Editing a minibinder against a fimbrial-type adhesion domain

The target was a fimbrial-type adhesion domain-containing protein.

Target sequence: MQMKSKMKAALFSVGLLAASMSVANAADGTITFTGSVHSGACSIKPESVDQTVPLGSIAKHQLQDGGKSNARPVTIELEGCDLTGLTDNTVTTTFTGAPSSAVPGAIGTVGGAGGVGIMMTHGGRPVQLGVATTPQAISVGDNTLEFGAYVQGAATGTIVPGDFSAVTNFTLAYQ

Starting binder: GFYLEEPYPLSYAQLNRIIRNLRRVAAEVRSPRIRRTLLALLAFYEEYRRRKRDNGDDDDDDDDDPKTVTGNIIFFASLQ

Here is the predicted structure of the unmutated complex.
Amino acid sequence: MQMKSKMKAALFSVGLLAASMSVANAADGTITFTGSVHSGACSIKPESVDQTVPLGSIAKHQLQDGGKSNARPVTIELEGCDLTGLTDNTVTTTFTGAPSSAVPGAIGTVGGAGGVGIMMTHGGRPVQLGVATTPQAISVGDNTLEFGAYVQGAATGTIVPGDFSAVTNFTLAYQ
Amino acid sequence: GFYLEEPYPLSYAQLNRIIRNLRRVAAEVRSPRIRRTLLALLAFYEEYRRRKRDNGDDDDDDDDDPKTVTGNIIFFASLQ
């Protein structure tokens, strides 16, 4: 009996993995709908709630001696905003995640690359992990929150080429 | 690169969302090389959640505040 990639119907996956247990064969198919309801002023569009940002192929030399990659835009699209009950009609964003050991204040990476971390920006300035951003004004209806992300090389030491990934959680708060 | 050490500031709600989203994205990504990094990142956060539990961080700290909304951003790249 195979306990790994050949589990029948992937029955032993973690509970939310029932949707990911869909095994492609002619007899079975699954459509999974996921989501959540919160009491915040705005809904987050599904494409923004859990998104991916490919940072592309980055030349090692760009990260040497504390260098950084070009920033990539990262947006969080809000919809259905209703400002009733708010005082300032603003939103703040807090980014969290496991920090990089190589780049102080950066989001940590996993993989073959070494000496790097991910920096978030808001208004062109680095965001401090665990600290809410400067409040941004919002309007009724749709709103777009604009951030940037770039790869930061460590100030000293060796930059190691390789593939890598990272993740950050974001939390919105309304005022 | 990082080591898992106390304190464990991420809530269980945040960790569960990260883990769920990493599993989904790792299953969808076309590049086997990028998938490998995502699976390693998933293993890291599964271990984070396990250590948080084993160190007695209680469920009250994991309250999902209904007035806040959370999500994830997953990054991946090749450095050459």

All structures and binding effects described here were predicted by computation, not measured at the bench.

Trial 1 gave the binder asparagine in place of Arg24, threonine in place of Asp64, alanine in place of Gly71 and tyrosine in place of Gln80. Gly71 and Gln80 had made backbone hydrogen bonds to the target. Predicted affinity fell. Ala71 met target Val49 and Phe170, and Tyr80 met Ser57 and Ile58, but binder Asn72 changed backbone partners, perhaps because the added methyl nudged the strand.

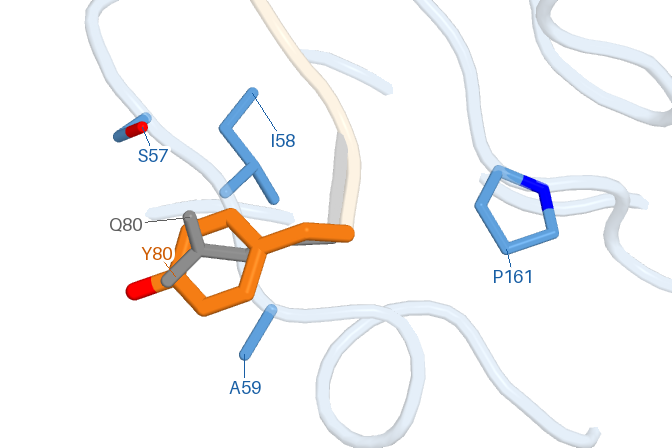
Tyrosine in place of Gln80 near target Ser57 and Ile58, with old side chains gray, new ones orange and target residues blue. Each close-up shows one of several predicted models, with close polar atoms joined by dashes; some don't hold up in repeat predictions, and the text doesn't count them.

Trial 2 put isoleucine in place of Ala40, valine in place of Ile74, histidine in place of Phe75 and tyrosine in place of Phe76. Phe75 had filled a largely hydrophobic target pocket including Val53, Leu55, Ile118 and Met120. Predicted binding was essentially unchanged. His75 reached less of the pocket but hydrogen-bonded to target Thr168, so a similarly sized aromatic ring may suffice.

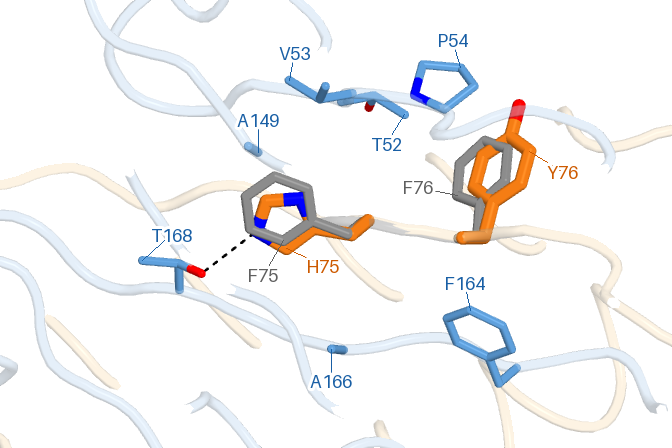
Histidine in place of Phe75 and tyrosine in place of Phe76, with target Val53, Pro54 and Thr168.

Trial 3 tested glutamine in place of Arg24, isoleucine in place of Leu41 and glutamate in place of Lys67. From the second helix, Leu41 had touched target Val110, Ser165, Ala166 and Val167. Predicted affinity fell sharply. Ile41 retained only the two valines, and binder Thr37 lost contacts too. Branching nearer the backbone may have unsettled this helix.

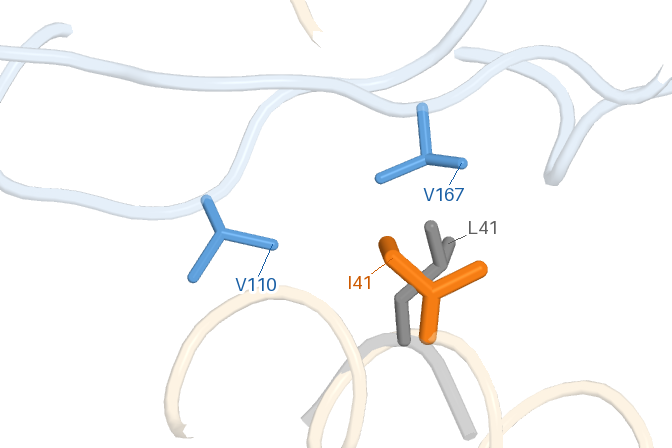
Isoleucine in place of Leu41 beside target Val110 and Val167, with the old binder overlaid on the new pose.

Trial 4 introduced valine in place of Leu38, glycine in place of Ala77, glutamate in place of Leu79 and arginine in place of Gln80. Leu38 had touched target Ser165, and Leu79 had nestled among Ile58, Leu63 and Ala113. The set was predicted to impair binding severely. Val38 lost contact, while Glu79 left target Ile58 and Ala113, probably because a charge suited that hydrophobic site poorly.

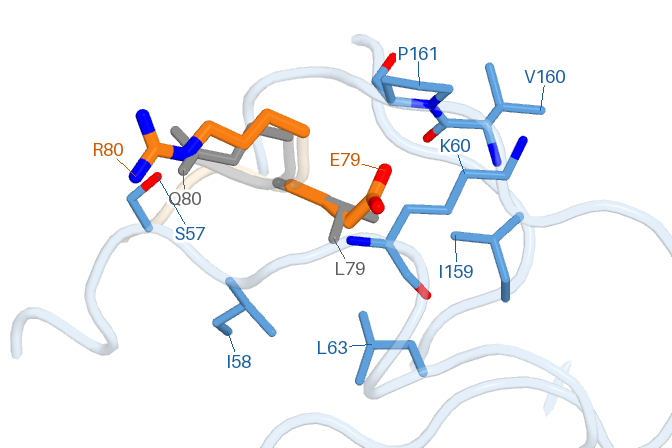
Glutamate in place of Leu79 and arginine in place of Gln80, near target Ile58, Lys60 and Leu63.

Trial 5 used valine in place of Ile74, arginine in place of Phe75 and leucine in place of Phe76. These strand residues had touched target Val167, the pocket and Pro54, respectively. The variant scored far below the running best. No reliable bound structure emerged, though burying arginine's charge was a plausible cause.

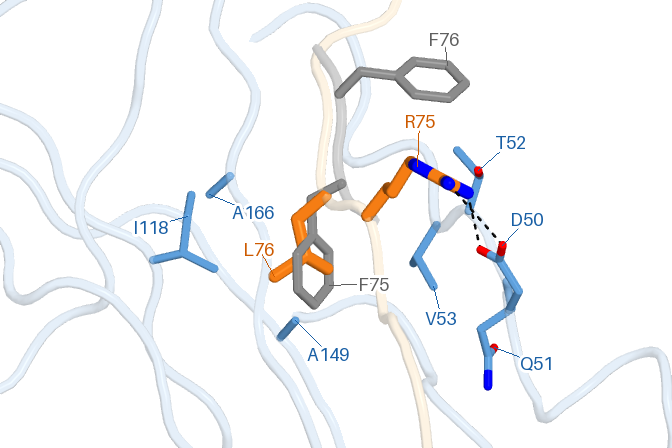
Arginine in place of Phe75 and leucine in place of Phe76, with target Val53, Ile118 and Ala149.

Trial 6 combined proline in place of Ile18, serine in place of Thr68, alanine in place of Asn72 and asparagine in place of Phe75. Ile18 and Asn72 had touched target Val167, and Phe75 the pocket. These edits were expected to hurt considerably. Asn75 packed only against target Leu55, likely leaving the pocket underfilled, and proline may have distorted the first helix.

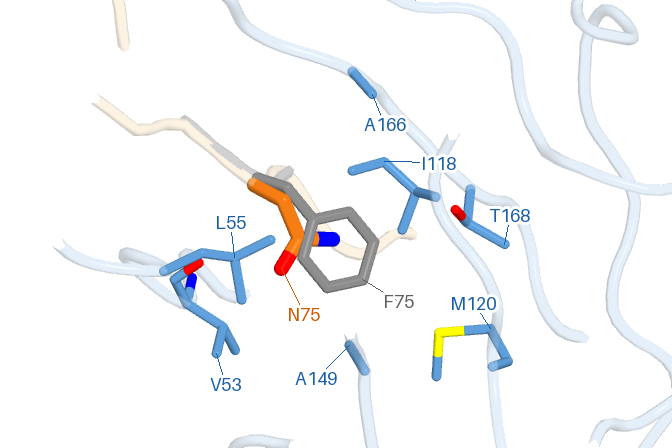
Asparagine in place of Phe75 among target Val53, Leu55, Ile118 and Met120.

Trial 7 brought glycine in place of Lys67, asparagine in place of Val69 and glutamate in place of Ser78. Val69 had lain against target His38 and Ile44, and Ser78 had hydrogen-bonded to Asp163. Predicted affinity rose, and all three edits entered the running best. Asn69 kept the packing and added hydrogen bonds to target Tyr174 and the Cys42 backbone. These may have outweighed Glu78's like charge near target Asp163.

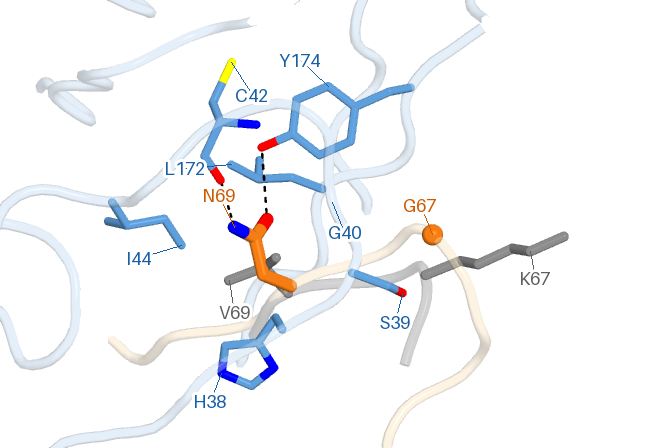
Asparagine in place of Val69 and glycine in place of Lys67, near target Ser39, Cys42 and Tyr174.

Trial 8 put alanine in place of Leu10, glutamine in place of Arg20, glutamate in place of Phe75 and leucine in place of Phe76. Phe75 had occupied the pocket, while Phe76 covered target Thr52, Pro54 and Ser165. Binding was predicted to diminish greatly. Glu75 hydrogen-bonded to target Thr168, as histidine had, but probably paid heavily for burying a charge. Leu76 packed against only Thr52 of the target.

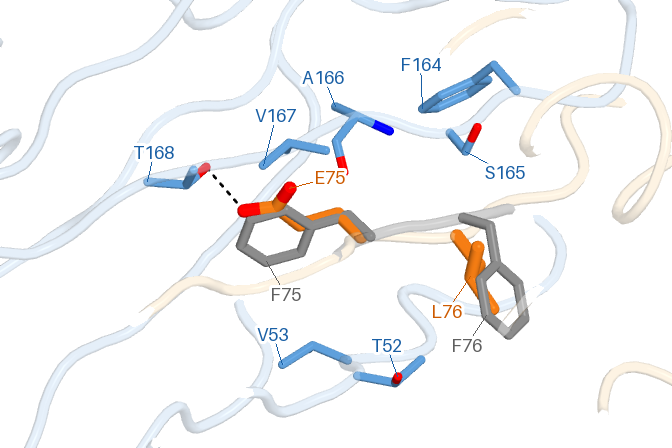
Glutamate in place of Phe75 and leucine in place of Phe76, with target Thr52, Val53 and Thr168.

Trial 9 tested asparagine in place of Gln14, alanine in place of Leu22, leucine in place of Asn69 and tryptophan in place of Phe76. Gln14 had hydrogen-bonded to target Thr171, and Asn69 to Cys42 and Tyr174. This design scored below the running best. Trp76 preserved the packing, but Asn14 lost contact and Leu69 moved to target Asn169, suggesting that the start of the strand had slipped.

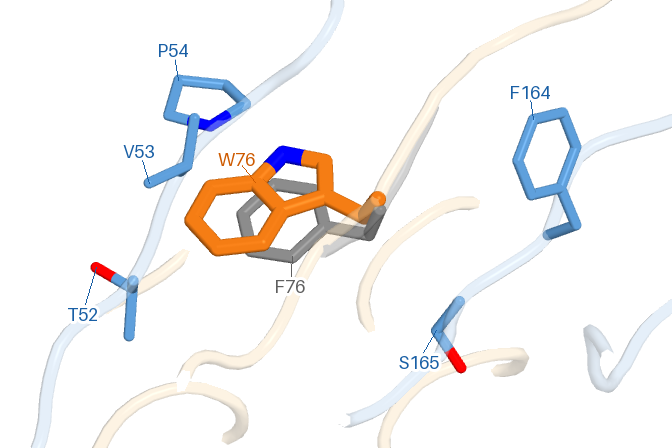
Tryptophan in place of Phe76 beside target Thr52, Pro54 and Ser165.

Trial 10 introduced phenylalanine in place of Tyr3, phenylalanine in place of Glu5, tyrosine in place of Leu38 and tryptophan in place of Phe75. Tyr3 and Glu5 had held the target loop around Ser101, and Phe75 the pocket. The edits were predicted to impair binding. Trp75 touched more of the pocket, but Phe3 and Phe5 largely let go. Either the loosened binder loop or a crowded pocket could have been responsible.

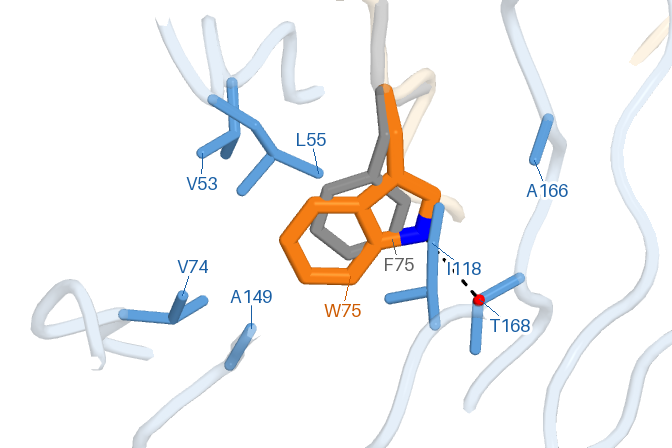
Tryptophan in place of Phe75 among target Val53, Leu55, Ile118 and Thr168.

Trial 11 used serine in place of Ile34, glutamate in place of Ile73 and tyrosine in place of Phe76. Ile34 had touched target Asp163, and Ile73 had packed against Gln51, Val53, Thr168 and Phe170. Predicted affinity fell steeply. Tyr76 kept the old contacts. Glu73 hydrogen-bonded to target Gln51 but left Val53, and its charge was probably unwelcome beside Phe170.

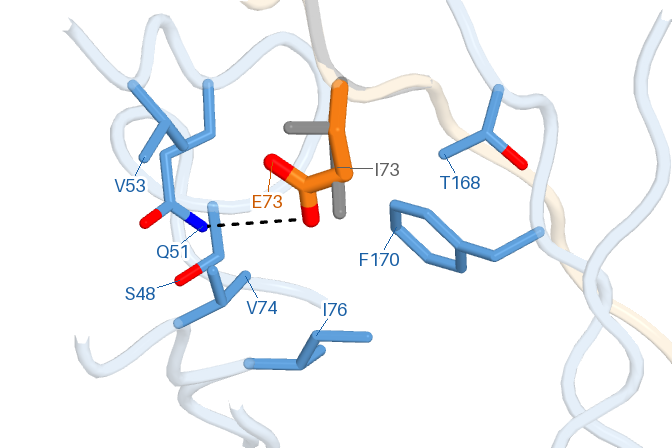
Glutamate in place of Ile73 near target Gln51, Val53 and Phe170.

Trial 12 combined glutamine in place of Gly1, isoleucine in place of Tyr8, serine in place of Glu78 and isoleucine in place of Leu79. Tyr8 had reached target Leu129, Glu78 had sat near Asp163, and Leu79 had touched Ile58. Predicted affinity held level. Ser78 regained its hydrogen bond, Ile79 traded target Ile58 for Val116, and Ile8 made fewer contacts, so gains and losses may have cancelled.

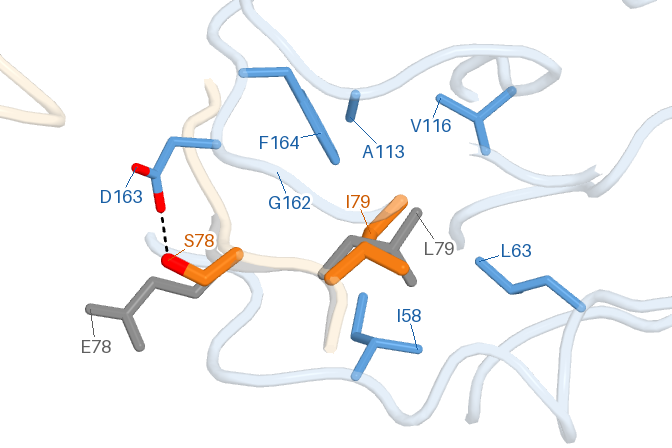
Isoleucine in place of Leu79 and serine in place of Glu78, near target Ile58, Val116 and Asp163.

Trial 13 brought proline in place of Glu5, methionine in place of Ile18, valine in place of Ile74 and isoleucine in place of Leu79. Glu5 had touched target Pro99 through Ser101, both isoleucines Val167, and Leu79 its hydrophobic site. The set was predicted to boost binding, and all four edits were carried forward. Met18 additionally reached target Asn169, and Ile79 again met Val116. Pro5 stayed against target Pro99 and Ser101 and may have stiffened the binder's loop, though no edit's contribution was isolated.

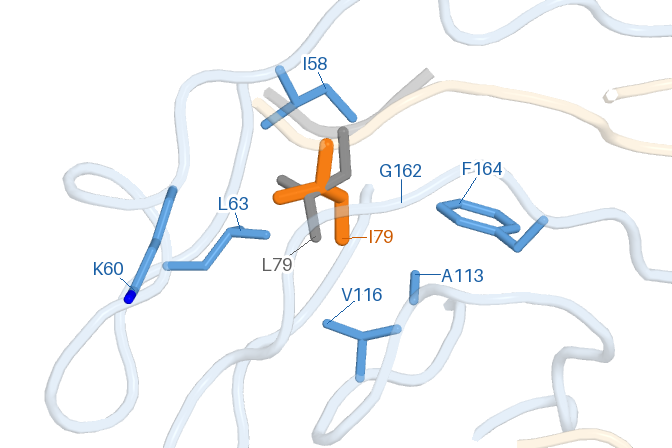
Isoleucine in place of Leu79 among target Leu63, Ala113, Val116 and Phe164.

Trial 14 put threonine in place of Asn69, tyrosine in place of Phe76 and glycine in place of Ala77. Asn69 had bonded to target Cys42 and Tyr174, and Ala77 had touched Leu55 and Phe164. The variant scored about even with the running best, which was kept. Gly77 lost its packing. Thr69 gave up target Cys42 but retained Ile44 and the Tyr174 bond, which apparently sufficed.

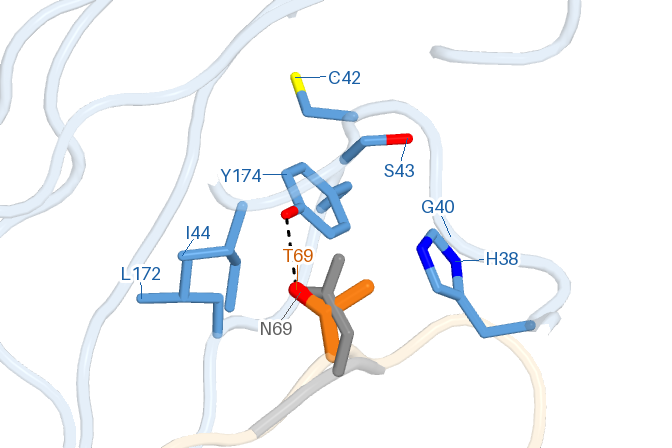
Threonine in place of Asn69 near target Cys42, Ile44 and Tyr174.

Trial 15 tested methionine in place of Val25, serine in place of Asp65, arginine in place of Pro66 and aspartate in place of Asn69. Val25 had touched target Thr52, Asp65 and Pro66 had grazed Ser39, and Asn69 had sat against Ile44. The combination was expected to hurt badly. Met25 shifted to target Asp50. Asp69 bonded to target His38 and Tyr174 but lost Ile44 and Cys42, suggesting that this site preferred a neutral side chain.

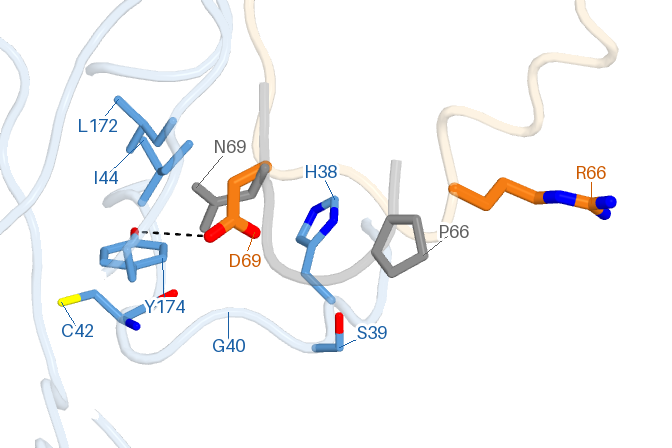
Aspartate in place of Asn69 and arginine in place of Pro66, near target His38, Ile44 and Tyr174.

Trial 16 introduced asparagine in place of Leu10, tyrosine in place of Leu41 and asparagine in place of Gly71. Leu10 had touched target Thr96 and Asn169, Leu41 had lain between Val110 and Val167, and Gly71 had paired with the Phe170 backbone. Predicted affinity fell drastically. With no dependable bound structure, crowding at binder positions 41 or 71 remained only a conjecture.

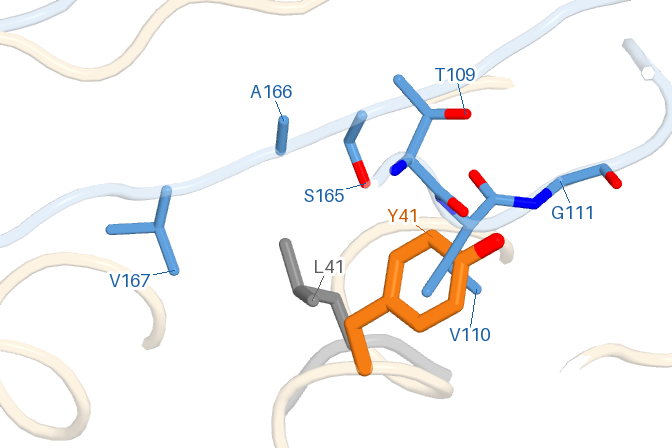
Tyrosine in place of Leu41 near target Val110 and Val167, with the variant overlaid on the earlier design's pose.

The best design overall came from trial 13. It carried the edits of trials 7 and 13, scored above the starting binder and had a confidently predicted interface.

Final binder: GFYLPEPYPLSYAQLNRMIRNLRRVAAEVRSPRIRRTLLALLAFYEEYRRRKRDNGDDDDDDDDDPGTNTGNIVFFAEIQ

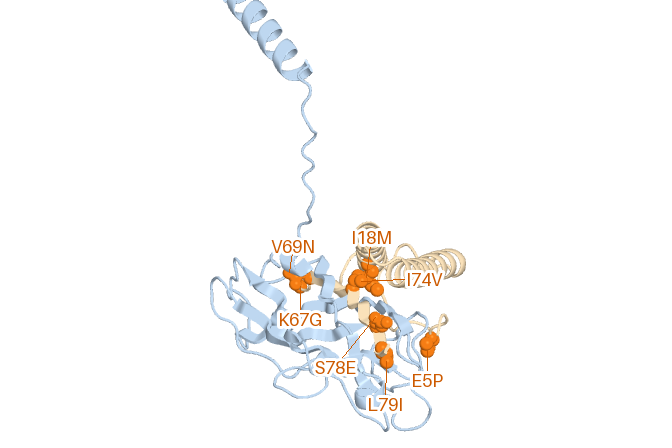
The whole final complex, with the target pale blue, the binder pale orange and side chains that differ from the start as orange spheres.

The predictions favored a binder whose residues 69 to 80 formed a strand, hydrogen-bonded through its backbone to target strands on both sides. Along it, they favored neutral, polar asparagine or threonine at 69, glycine at 71, isoleucine at 73, a phenylalanine-sized ring at 75, phenylalanine or tyrosine at 76, and leucine or isoleucine at 79. Beyond the strand, they favored Leu41 and Met18 against target Val167, and an opening loop lying along the target near Pro99.

Because edits came in groups, these preferences were inferences. The clearest thing to avoid was charge at binder positions 69, 73, 75 or 79, which always accompanied a large predicted loss, even where it brought a new hydrogen bond. Replacing Leu41 or enlarging Gly71 also appeared only in designs predicted to bind less well.